User: The target is a type II toxin-antitoxin system PemK/MazF family toxin from an unclassified Devosia.

Target sequence: MKRGDVVIVALPGDLGKPRPALVLQSDLYAETSSVTVVPITSTIIAGSSVRVSLQPTRENGLRDASQIMTDKVTTVPRSKIGQVAGAVDETTMQSLTSRLALFLGFV

Starting antibody Fv: VH: QVQLVQSGAEVKKPGASVKVSCKASGYTFTEYNIVWVRQAPGQGLEWMGDLRADSGGAFYSENFKGRVTMTRDTSTSTVYMELSSLRSEDTAVYYCARKYKDDFYLDHWGQGTLVTVSS VL: DIQMTQSPSSLSASVGDRVTITCQASQDIVGTLSWYQQKPGKAPKLLIYYADELEDGVPSRFSGSGSGQDYTLTISSLQPEDFATYYCLQINLTGTTFGQGTKLEIK

Folding the sequences together gives this model.
């Protein structure tokens, strides 16, 4: 499991159904007991400043046009993470990083 | 109310094709995927593939890839499943079912369509 | 691909009995497991989704449990209308797999 991998996770709270998520944490932290992820949804909000668009590809393993929810970063135990279904391309990871920096007030 | 109404029973000869329809009503057609599942007489349920109603894209089971095509017509809220090169083991009831795009379960099923393949 | 092993393949029980049916996945499916009831000549009907969530209109004598690879459907007190075939289903990003079914018969 690496940064940029697409997995299914079981999340607590309002996002408590299983859903696709993107592994966000650096590969330098591969031994943590939990993993920081961002959820992915196919419920599209046009023009949102906190969403990054994803189209389904063979490489990312998604079945539907989707958005990464940069405002919903969460940490889950490894026991709540299923198998890797695919990985997101570097261009999308750069866009995500820029949106996340803005959301978190780094810029 | 949510309804998935399928076309009527069909009798086909080996080598022919069959096209089964599934007409959806009572919900926003493009927010759900349609999943096709078949059941041979006395047997269990077998997944055939999914059709994404919004894009028309499909994802097929490897067991049927090359023989199955799924399409839709958004103007009539109808999904079609076509199975070609029919064999006697394709005799089954064919179901459509719906799945919300973000979900991992089938919340509503059509009534089923019996397809009989006999010489 | 994920394999779903359902057991038993058939079961005889009396009205009022407590019954359990199990599904085992070949890998961790993080609760992407649903249960269906099918009566002869009818389409399957959803009972339980996300391993333990009861579908609206389903009697409370039905319950689901499990995590990881191992999942259970329980009927706490059988009624005459519960004699049917039961299927588990997993859906993930890469595939969709039914268990082989459990036929529940009157003893």
């Amino acid at each position: 499991m690496k940064r940029g991998d697409v997995v299914i996770v079981a999340l607590p709270g309002d996002l408590g159904k299983p859903r696709p998520a993107l592994v966000l944490q650096s590969d330098l932290y591969a031994e943590t007991s939990s993993v920081t992820v961002v959820p992915i949804t196919s419920t599209i909000i046009a023009g949102s400043s906190v969403r990054v668009s994803l189209q389904p590809t063979r490489e990312n393993g998604l079945r539907d046009a989707s958005q990464i929810m940069t405002d919903k970063v969460t940490t889950v135990p490894r026991s709540k993470i299923g198998q890797v279904a695919g990985a997101v391309d570097e261009t999308t990871m750069q866009s995500l990083t820029s949106r996340l920096a803005l959301f978190l007030g780094f810029v | 109310q949510v309804q998935l109404v399928q076309s009527g029973a069909e009798v086909k000869k080996p080598g022919a094709s069959v096209k089964v329809s599934c007409k959806a009503s009572g919900y926003t057609f493009t927010e759900y995927n349609i999943v096709w599942v078949r059941q041979a007489p006395g047997q269990g349920l077998e997944w055939m593939g999914d059709l994404r109603a919004d894009s028309g894209g499909a994802f097929y089971s490897e067991n049927f890839k090359g023989r199955v095509t799924m399409t839709r017509d958004t103007s009539t809220s109808t999904v079609y499943m076509e199975l070609s090169s029919l064999r006697s083991e394709d005799t089954a009831v064919y179901y459509c079912a719906r799945k919300y795009k973000d979900d991992f379960y089938l919340d509503h099923w059509g009534q089923g369509t019996l397809v009989t393949v006999s010489s | 691909d994920i394999q779903m092993t359902q057991s038993p393949s058939s079961l005889s029980a009396s009205v009022g009995d407590r019954v359990t049916i199990t599904c085992q996945a070949s890998q961790d499916i993080v609760g992407t497991l649903s249960w269906y009831q099918q009566k002869p000549g009818k389409a399957p009907k959803l009972l339980i989704y996300y391993a333990d969530e009861l579908e609206d209109g389903v009697p409370s004598r039905f319950s689901g449990s499990g995590s990881g690879q191992d999942y259970t459907l329980t009927i706490s007190s059988l009624q005459p209308e519960d004699f049917a075939t039961y299927y588990c289903l997993q859906i993930n990003l890469t595939g969709t797999t039914f268990g082989q079914g459990t036929k529940l018969e009157i003893k």

Advisor: The structures and effects discussed here are all computed predictions, untested by experiment.

User: With each chain numbered sequentially, is heavy D103V predicted to impair binding to the target?

Advisor: Yes, predicted binding is impaired. Heavy D103, in CDR-H3, forms a salt bridge with target K17. The mutant cannot be placed reliably on the target, but valine has no charge to offer the lysine, which probably explains the loss. The starting design remains the template.

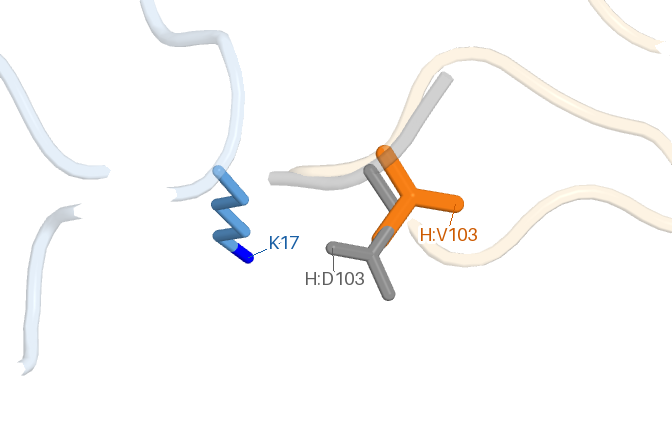
Heavy D103V beside target K17, with the old side chain in gray, the new one in orange and the target in blue. Only one of the repeated predictions is pictured each time, with dashes for its possible hydrogen bonds; the text counts only contacts that most of the models share.

User: Do heavy R52S, K101Y and F104R together improve modelled binding?

Advisor: No, they make predicted binding far worse, and no dependable binding mode emerges. In the template, heavy R52 in CDR-H2 lies against target R63 and D64 and hydrogen-bonds to the R63 backbone. In CDR-H3, K101 grazes target S42 and D64, while F104 covers target I8, P18 and P20. Arginine seems ill suited to that nonpolar patch, though any of the mutations could contribute.

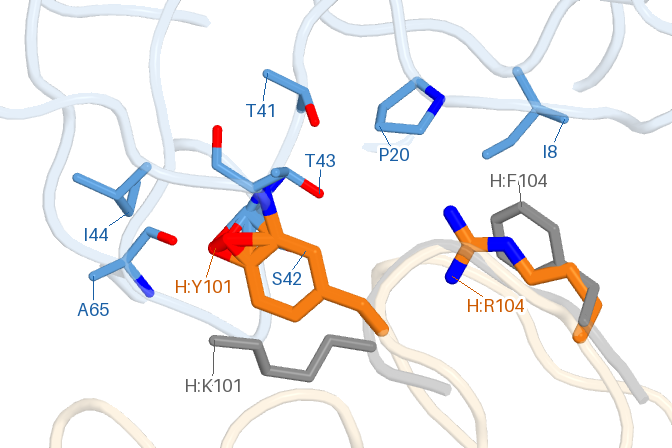
Heavy K101Y and F104R, with target residues including I8, P20 and S42.

User: Relative to the template, would light L93A be expected to raise or lower binding?

Advisor: Lower it, most likely, and the predicted drop is large. Light L93, in CDR-L3, nestles against target I8, P20 and A85, and its backbone hydrogen-bonds to target R63. The mutant's placement is uncertain. Alanine could still make a backbone bond, so the missing hydrophobic bulk is the likelier cause.

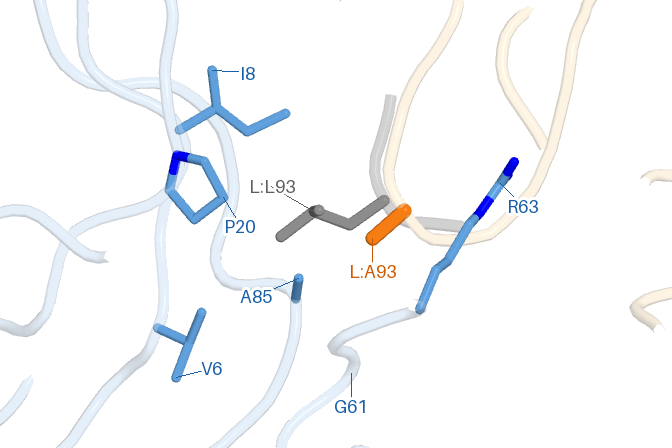
Light L93A laid onto the template's pose, near target I8, P20, R63 and A85.

User: Is the mutant with heavy D50H and light G31L expected to be worse at binding than the template?

Advisor: Yes, it is predicted to be far worse, with no trustworthy complex to inspect. Heavy D50 in CDR-H2 has a salt bridge to target R63 that a mostly neutral histidine is unlikely to replace. Light G31 in CDR-L1 only brushes target P18, and leucine might crowd that spot. The two effects cannot be separated.

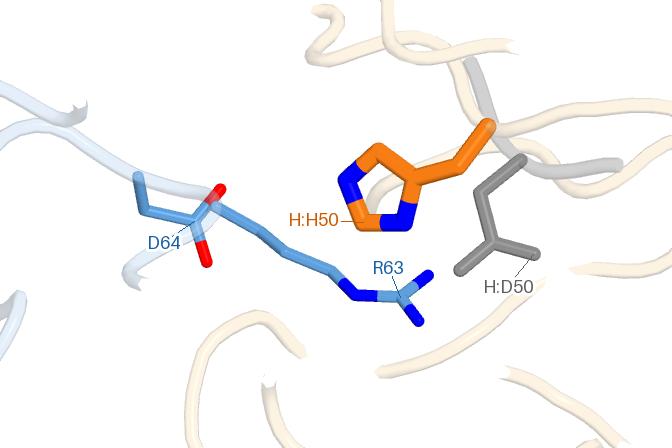
Heavy D50H beside target R63 and D64.

User: Does heavy Y100L leave computed affinity intact?

Advisor: Yes, predicted affinity is intact. This CDR-H3 tyrosine only skims target K17 and T43, and leucine makes no lasting contact. Heavy D102 also loses its hydrogen bond to target T43, at little apparent cost. The ring seems dispensable here, but with no gain the template stays the same.

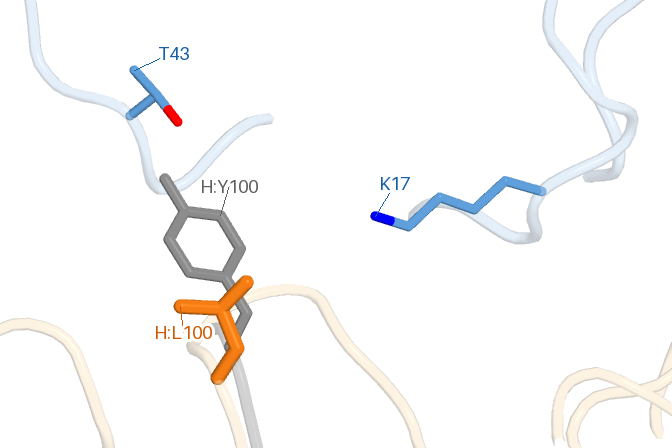
Heavy Y100L near target K17 and T43.

User: Does heavy F59H impair predicted binding?

Advisor: No, modelled binding is about the same. Heavy F59 in CDR-H2 rests against target R63, and histidine does likewise, plausibly because either flat ring can lie along an arginine. The template keeps phenylalanine.

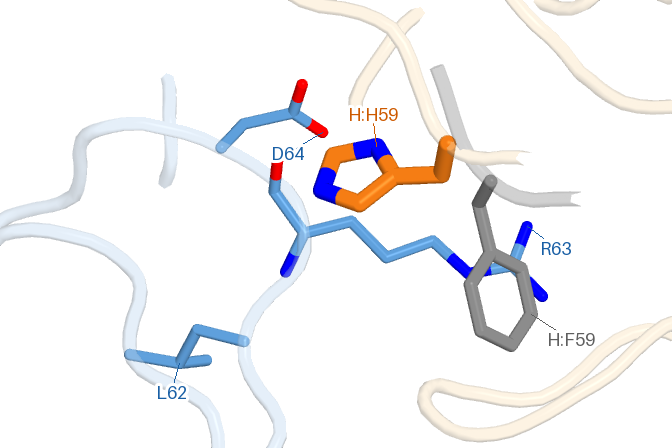
Heavy F59H with target L62, R63 and D64.

User: Is light N92D expected to improve binding?

Advisor: Yes, predicted binding improves, and this mutant becomes the template. The contacts do not explain why. The asparagine, in CDR-L3, makes a backbone hydrogen bond to target R63, whereas aspartate only grazes target I8, R63 and Q83. Light Q27 also loses its contact with target Q83.

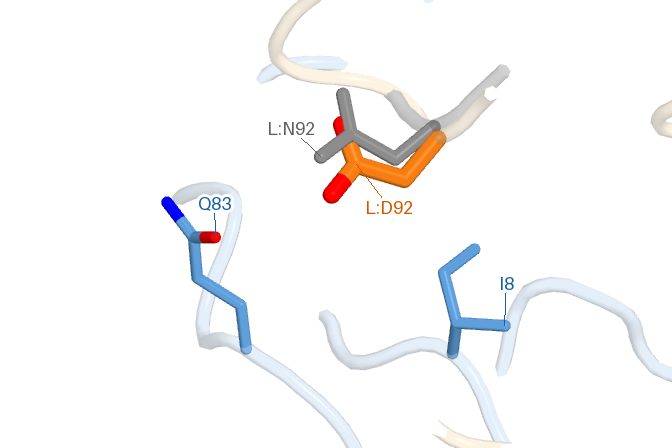
Light N92D near target I8 and Q83.

User: Would heavy D54E and F59Y with light T94I be expected to raise or lower binding?

Advisor: They are predicted to raise it, so all three join the template. In CDR-L3, light I94 keeps threonine's contact with target A85 and also reaches target Q83, perhaps thanks to its larger nonpolar surface. Heavy Y59 lies against target R63 as phenylalanine does, and heavy position 54 in CDR-H2 has no stable contact whichever acid it carries. This mutant alone cannot assign the credit.

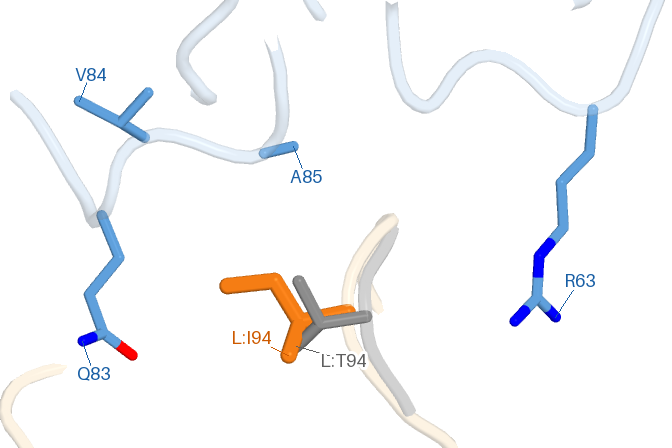
Light T94I with target R63, Q83, V84 and A85.

User: Is the mutant with heavy Y100F and light I94F expected to be a worse binder than the template?

Advisor: Yes, far worse in the predictions. In the current template, heavy Y100 hydrogen-bonds to target T43, while phenylalanine, lacking the hydroxyl, merely brushes target K17 and T43. Light F94 touches target V84 as well as Q83 and A85. The earlier tolerance of heavy Y100L casts suspicion on the bulky light F94, but the template has changed since, so either mutation could be responsible.

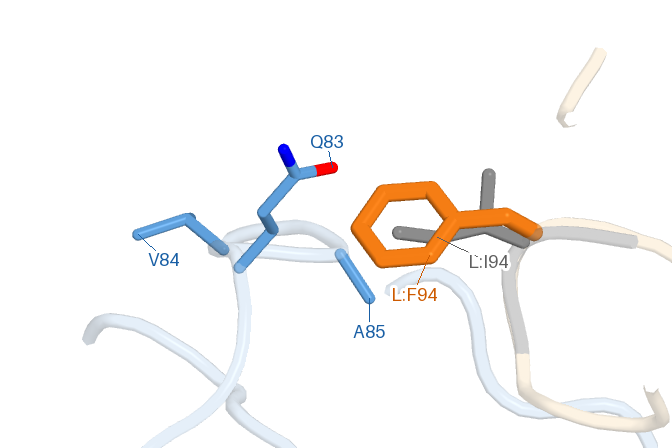
Light I94F beside target Q83, V84 and A85.

User: Do heavy Y59V and D102T with light Y50E leave predicted affinity intact?

Advisor: No, computed affinity drops sharply. Heavy D102 in CDR-H3 hydrogen-bonds to target T41, S42 and T43, and through its backbone to K17. Threonine keeps only glancing contacts, suggesting that this hydroxyl-rich stretch prefers a carboxylate. Heavy V59 loses hold of target R63, and light E50 in CDR-L2 keeps the tyrosine's contact with target P18 but not K17. Hydrogen bonds from heavy N33, Y100 and K101 vanish too, so the damage is widespread and has no single proven source.

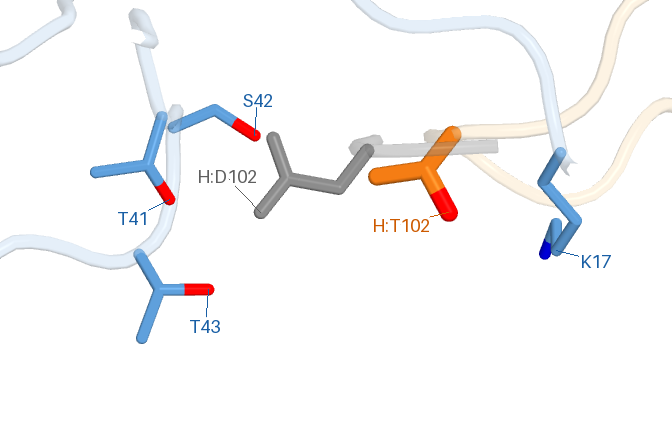
Heavy D102T with target K17, T41, S42 and T43.

User: Does the reversion heavy Y59F impair modelled binding?

Advisor: Yes, predicted binding is impaired, so tyrosine stays. Both rings lie against target R63, but the mutant loses the backbone hydrogen bond from heavy K101 to target S42 and the contact of heavy F104 with target P20. This isolates a benefit of the hydroxyl in this template, possibly an indirect one through how the antibody sits.

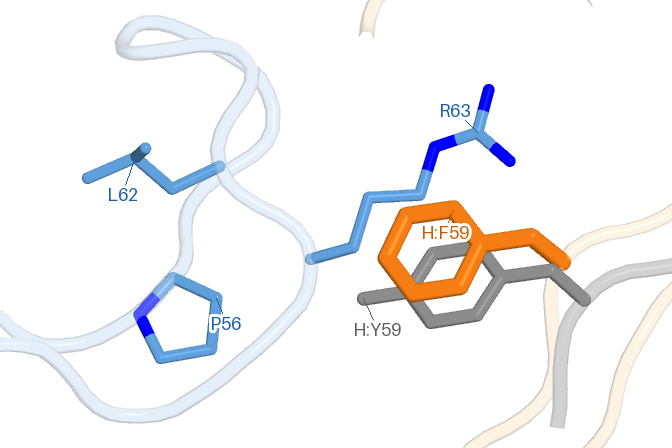
Heavy Y59F near target P56, L62 and R63.

User: Does heavy D50Y with light T32N improve predicted binding?

Advisor: No, expected binding is much worse, and the mutant finds no convincing position on the target. Tyrosine removes the charge that pairs heavy D50 with target R63. Light T32 in CDR-L1 rests on target P18, which may suit the more polar asparagine less well. Both replacements of heavy D50 fare badly, hinting that the salt bridge matters, though neither comes alone.

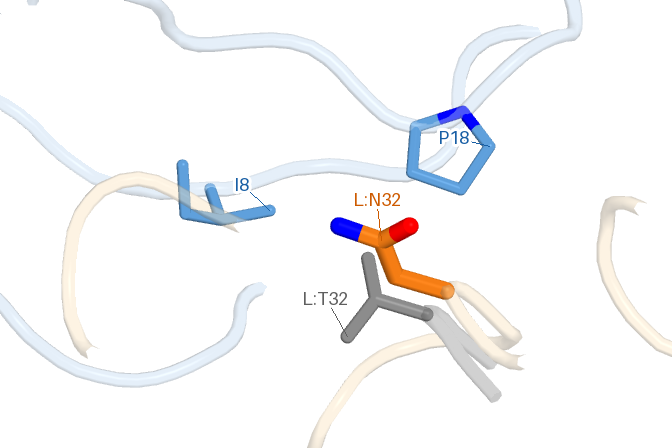
Light T32N beside target I8 and P18.

User: Would light G31A be expected to raise or lower binding relative to the template?

Advisor: Neither, as predicted binding is essentially unchanged. Alanine, like glycine, only skims target P18. Light V30 trades target I8 for A10, and heavy R52 loses its hydrogen bond to the target R63 backbone. A methyl group appears to fit without helping, and the template keeps glycine.

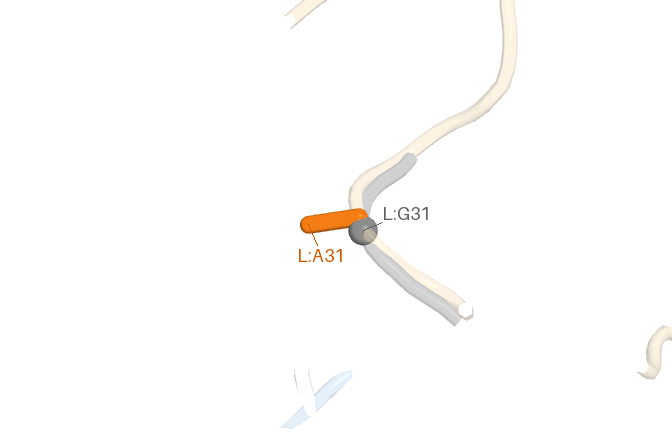
Light G31A, with no target residue close enough to be drawn.

User: Is the mutant with heavy Y100R, heavy D102G and light Y50F expected to be worse than the template?

Advisor: Yes, it is predicted to bind far worse, and its contacts are too uncertain to describe. In the template, heavy Y100 hydrogen-bonds to target T43, heavy D102 bonds along target T41 to T43, and light Y50 leans on target K17 and P18. Glycine removes the carboxylate and may loosen the loop, while arginine could repel target K17, but no mutation is isolated.

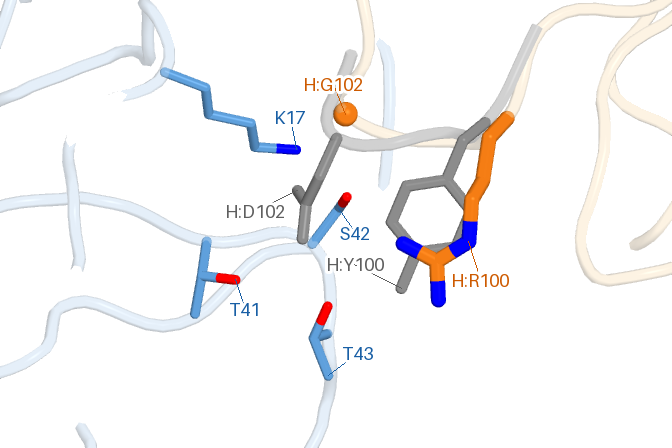
Heavy D102G and Y100R with target K17, T41, S42 and T43.

User: Does heavy N33F with light G95E leave modelled affinity intact?

Advisor: Predicted affinity actually increases, and both enter the template. Heavy position 33 in CDR-H1 exchanges a hydrogen bond to target D64 for a ring against target R63. In CDR-L3, light E95 hydrogen-bonds to target Q83, where glycine has no stable contact.

Heavy R52 gives up its contacts with target R63, including a backbone hydrogen bond and a close approach of like charges, and settles against target D64. The heavy G57 backbone gains a bond to target R63, although heavy E54 now sits near the similarly charged target D64. Better surroundings for target R63, the new bond to Q83, or both could explain the gain.

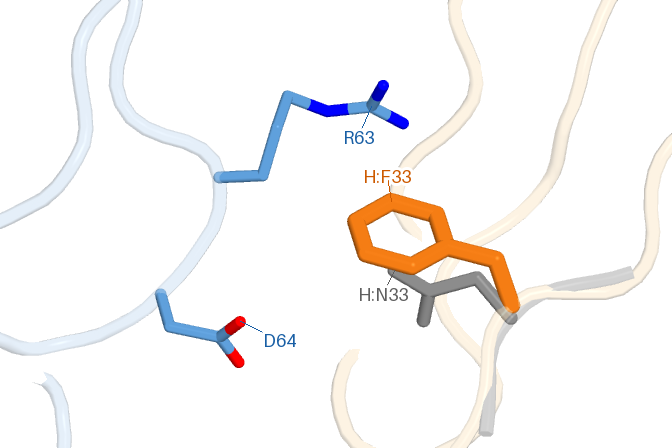
Heavy N33F near target R63 and D64, with the old binder laid onto the new pose.

User: Do light V30M, Y50Q and I94K impair predicted binding?

Advisor: Yes, modelled binding is severely impaired, with no reliable bound arrangement. In the template, light V30 in CDR-L1 fits against target I8, K80 and I81, light Y50 against target K17 and P18, and light I94 against target A85. A longer side chain, a lost ring and a charge beside alanine could each disturb that packing.

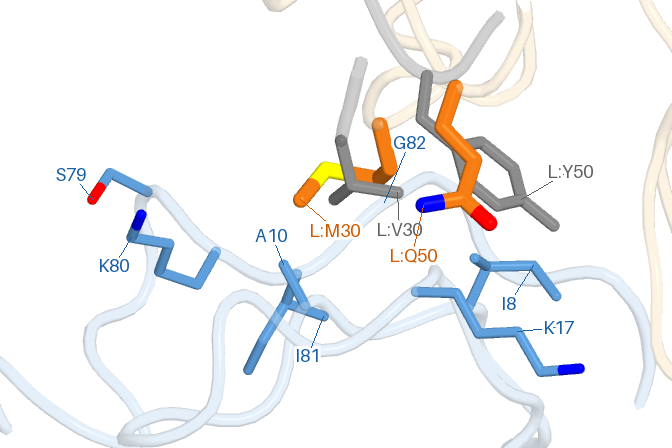
Light V30M and Y50Q, with target residues including I8, K17, K80 and I81.

User: Is light L93V expected to improve binding?

Advisor: No, it makes predicted binding far worse. Valine retains leucine's contacts with target I8 and A85 and adds target G61, and light V30 gains target G82. However, heavy F104 loses target I8, heavy G57 loses its bond to target R63, and heavy K65 approaches the similarly charged target R58. Together with light L93A, this suggests that leucine's reach helps seat the whole interface.

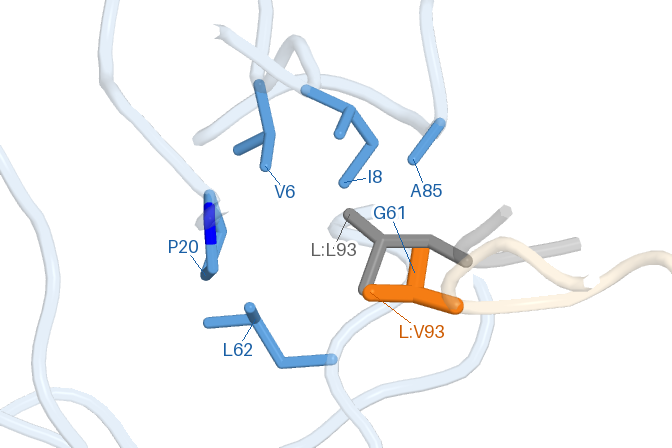
Light L93V among target V6, I8, P20, G61, L62 and A85.

User: Which design comes out best, and what does this target want from a binder?

Advisor: The best carries heavy N33F, D54E and F59Y with light N92D, T94I and G95E. It is predicted to bind far better than the start, with a confidently modelled interface.

Final sequence: VH: QVQLVQSGAEVKKPGASVKVSCKASGYTFTEYFIVWVRQAPGQGLEWMGDLRAESGGAYYSENFKGRVTMTRDTSTSTVYMELSSLRSEDTAVYYCARKYKDDFYLDHWGQGTLVTVSS VL: DIQMTQSPSSLSASVGDRVTITCQASQDIVGTLSWYQQKPGKAPKLLIYYADELEDGVPSRFSGSGSGQDYTLTISSLQPEDFATYYCLQIDLIETTFGQGTKLEIK

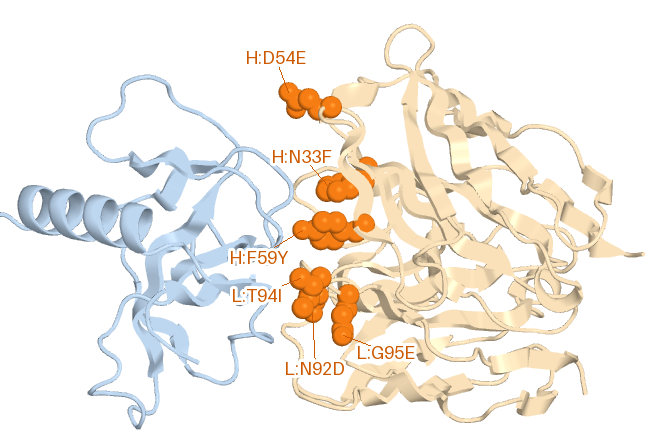
The final complex, with the target in pale blue, the binder in pale orange and the side chains that differ from the start as orange spheres.

The predictions favor nonpolar cover for target I8, P18 and A85. Leucine at light 93 is the clearest preference, joined by heavy F104 and light V30, Y50 and I94. They also favor acids facing the target's basic and polar groups: heavy D103 at K17, heavy D50 at R63, heavy D102 at S42, and light D92 and E95, both hydrogen-bonded to Q83 in the final model. Aromatic rings at heavy 33 and 59 lie against target R63, with tyrosine preferred to phenylalanine at 59, while heavy R52 forms a salt bridge with target D64.

Single mutations argue against shortening light L93, swapping heavy D103 for valine or removing the heavy Y59 hydroxyl. Less directly, since the evidence comes from combined mutations, the predictions disfavor losing the acids at heavy 50 and 102, placing positive charge at heavy 104 or light 94, and putting a bulky ring at light 94.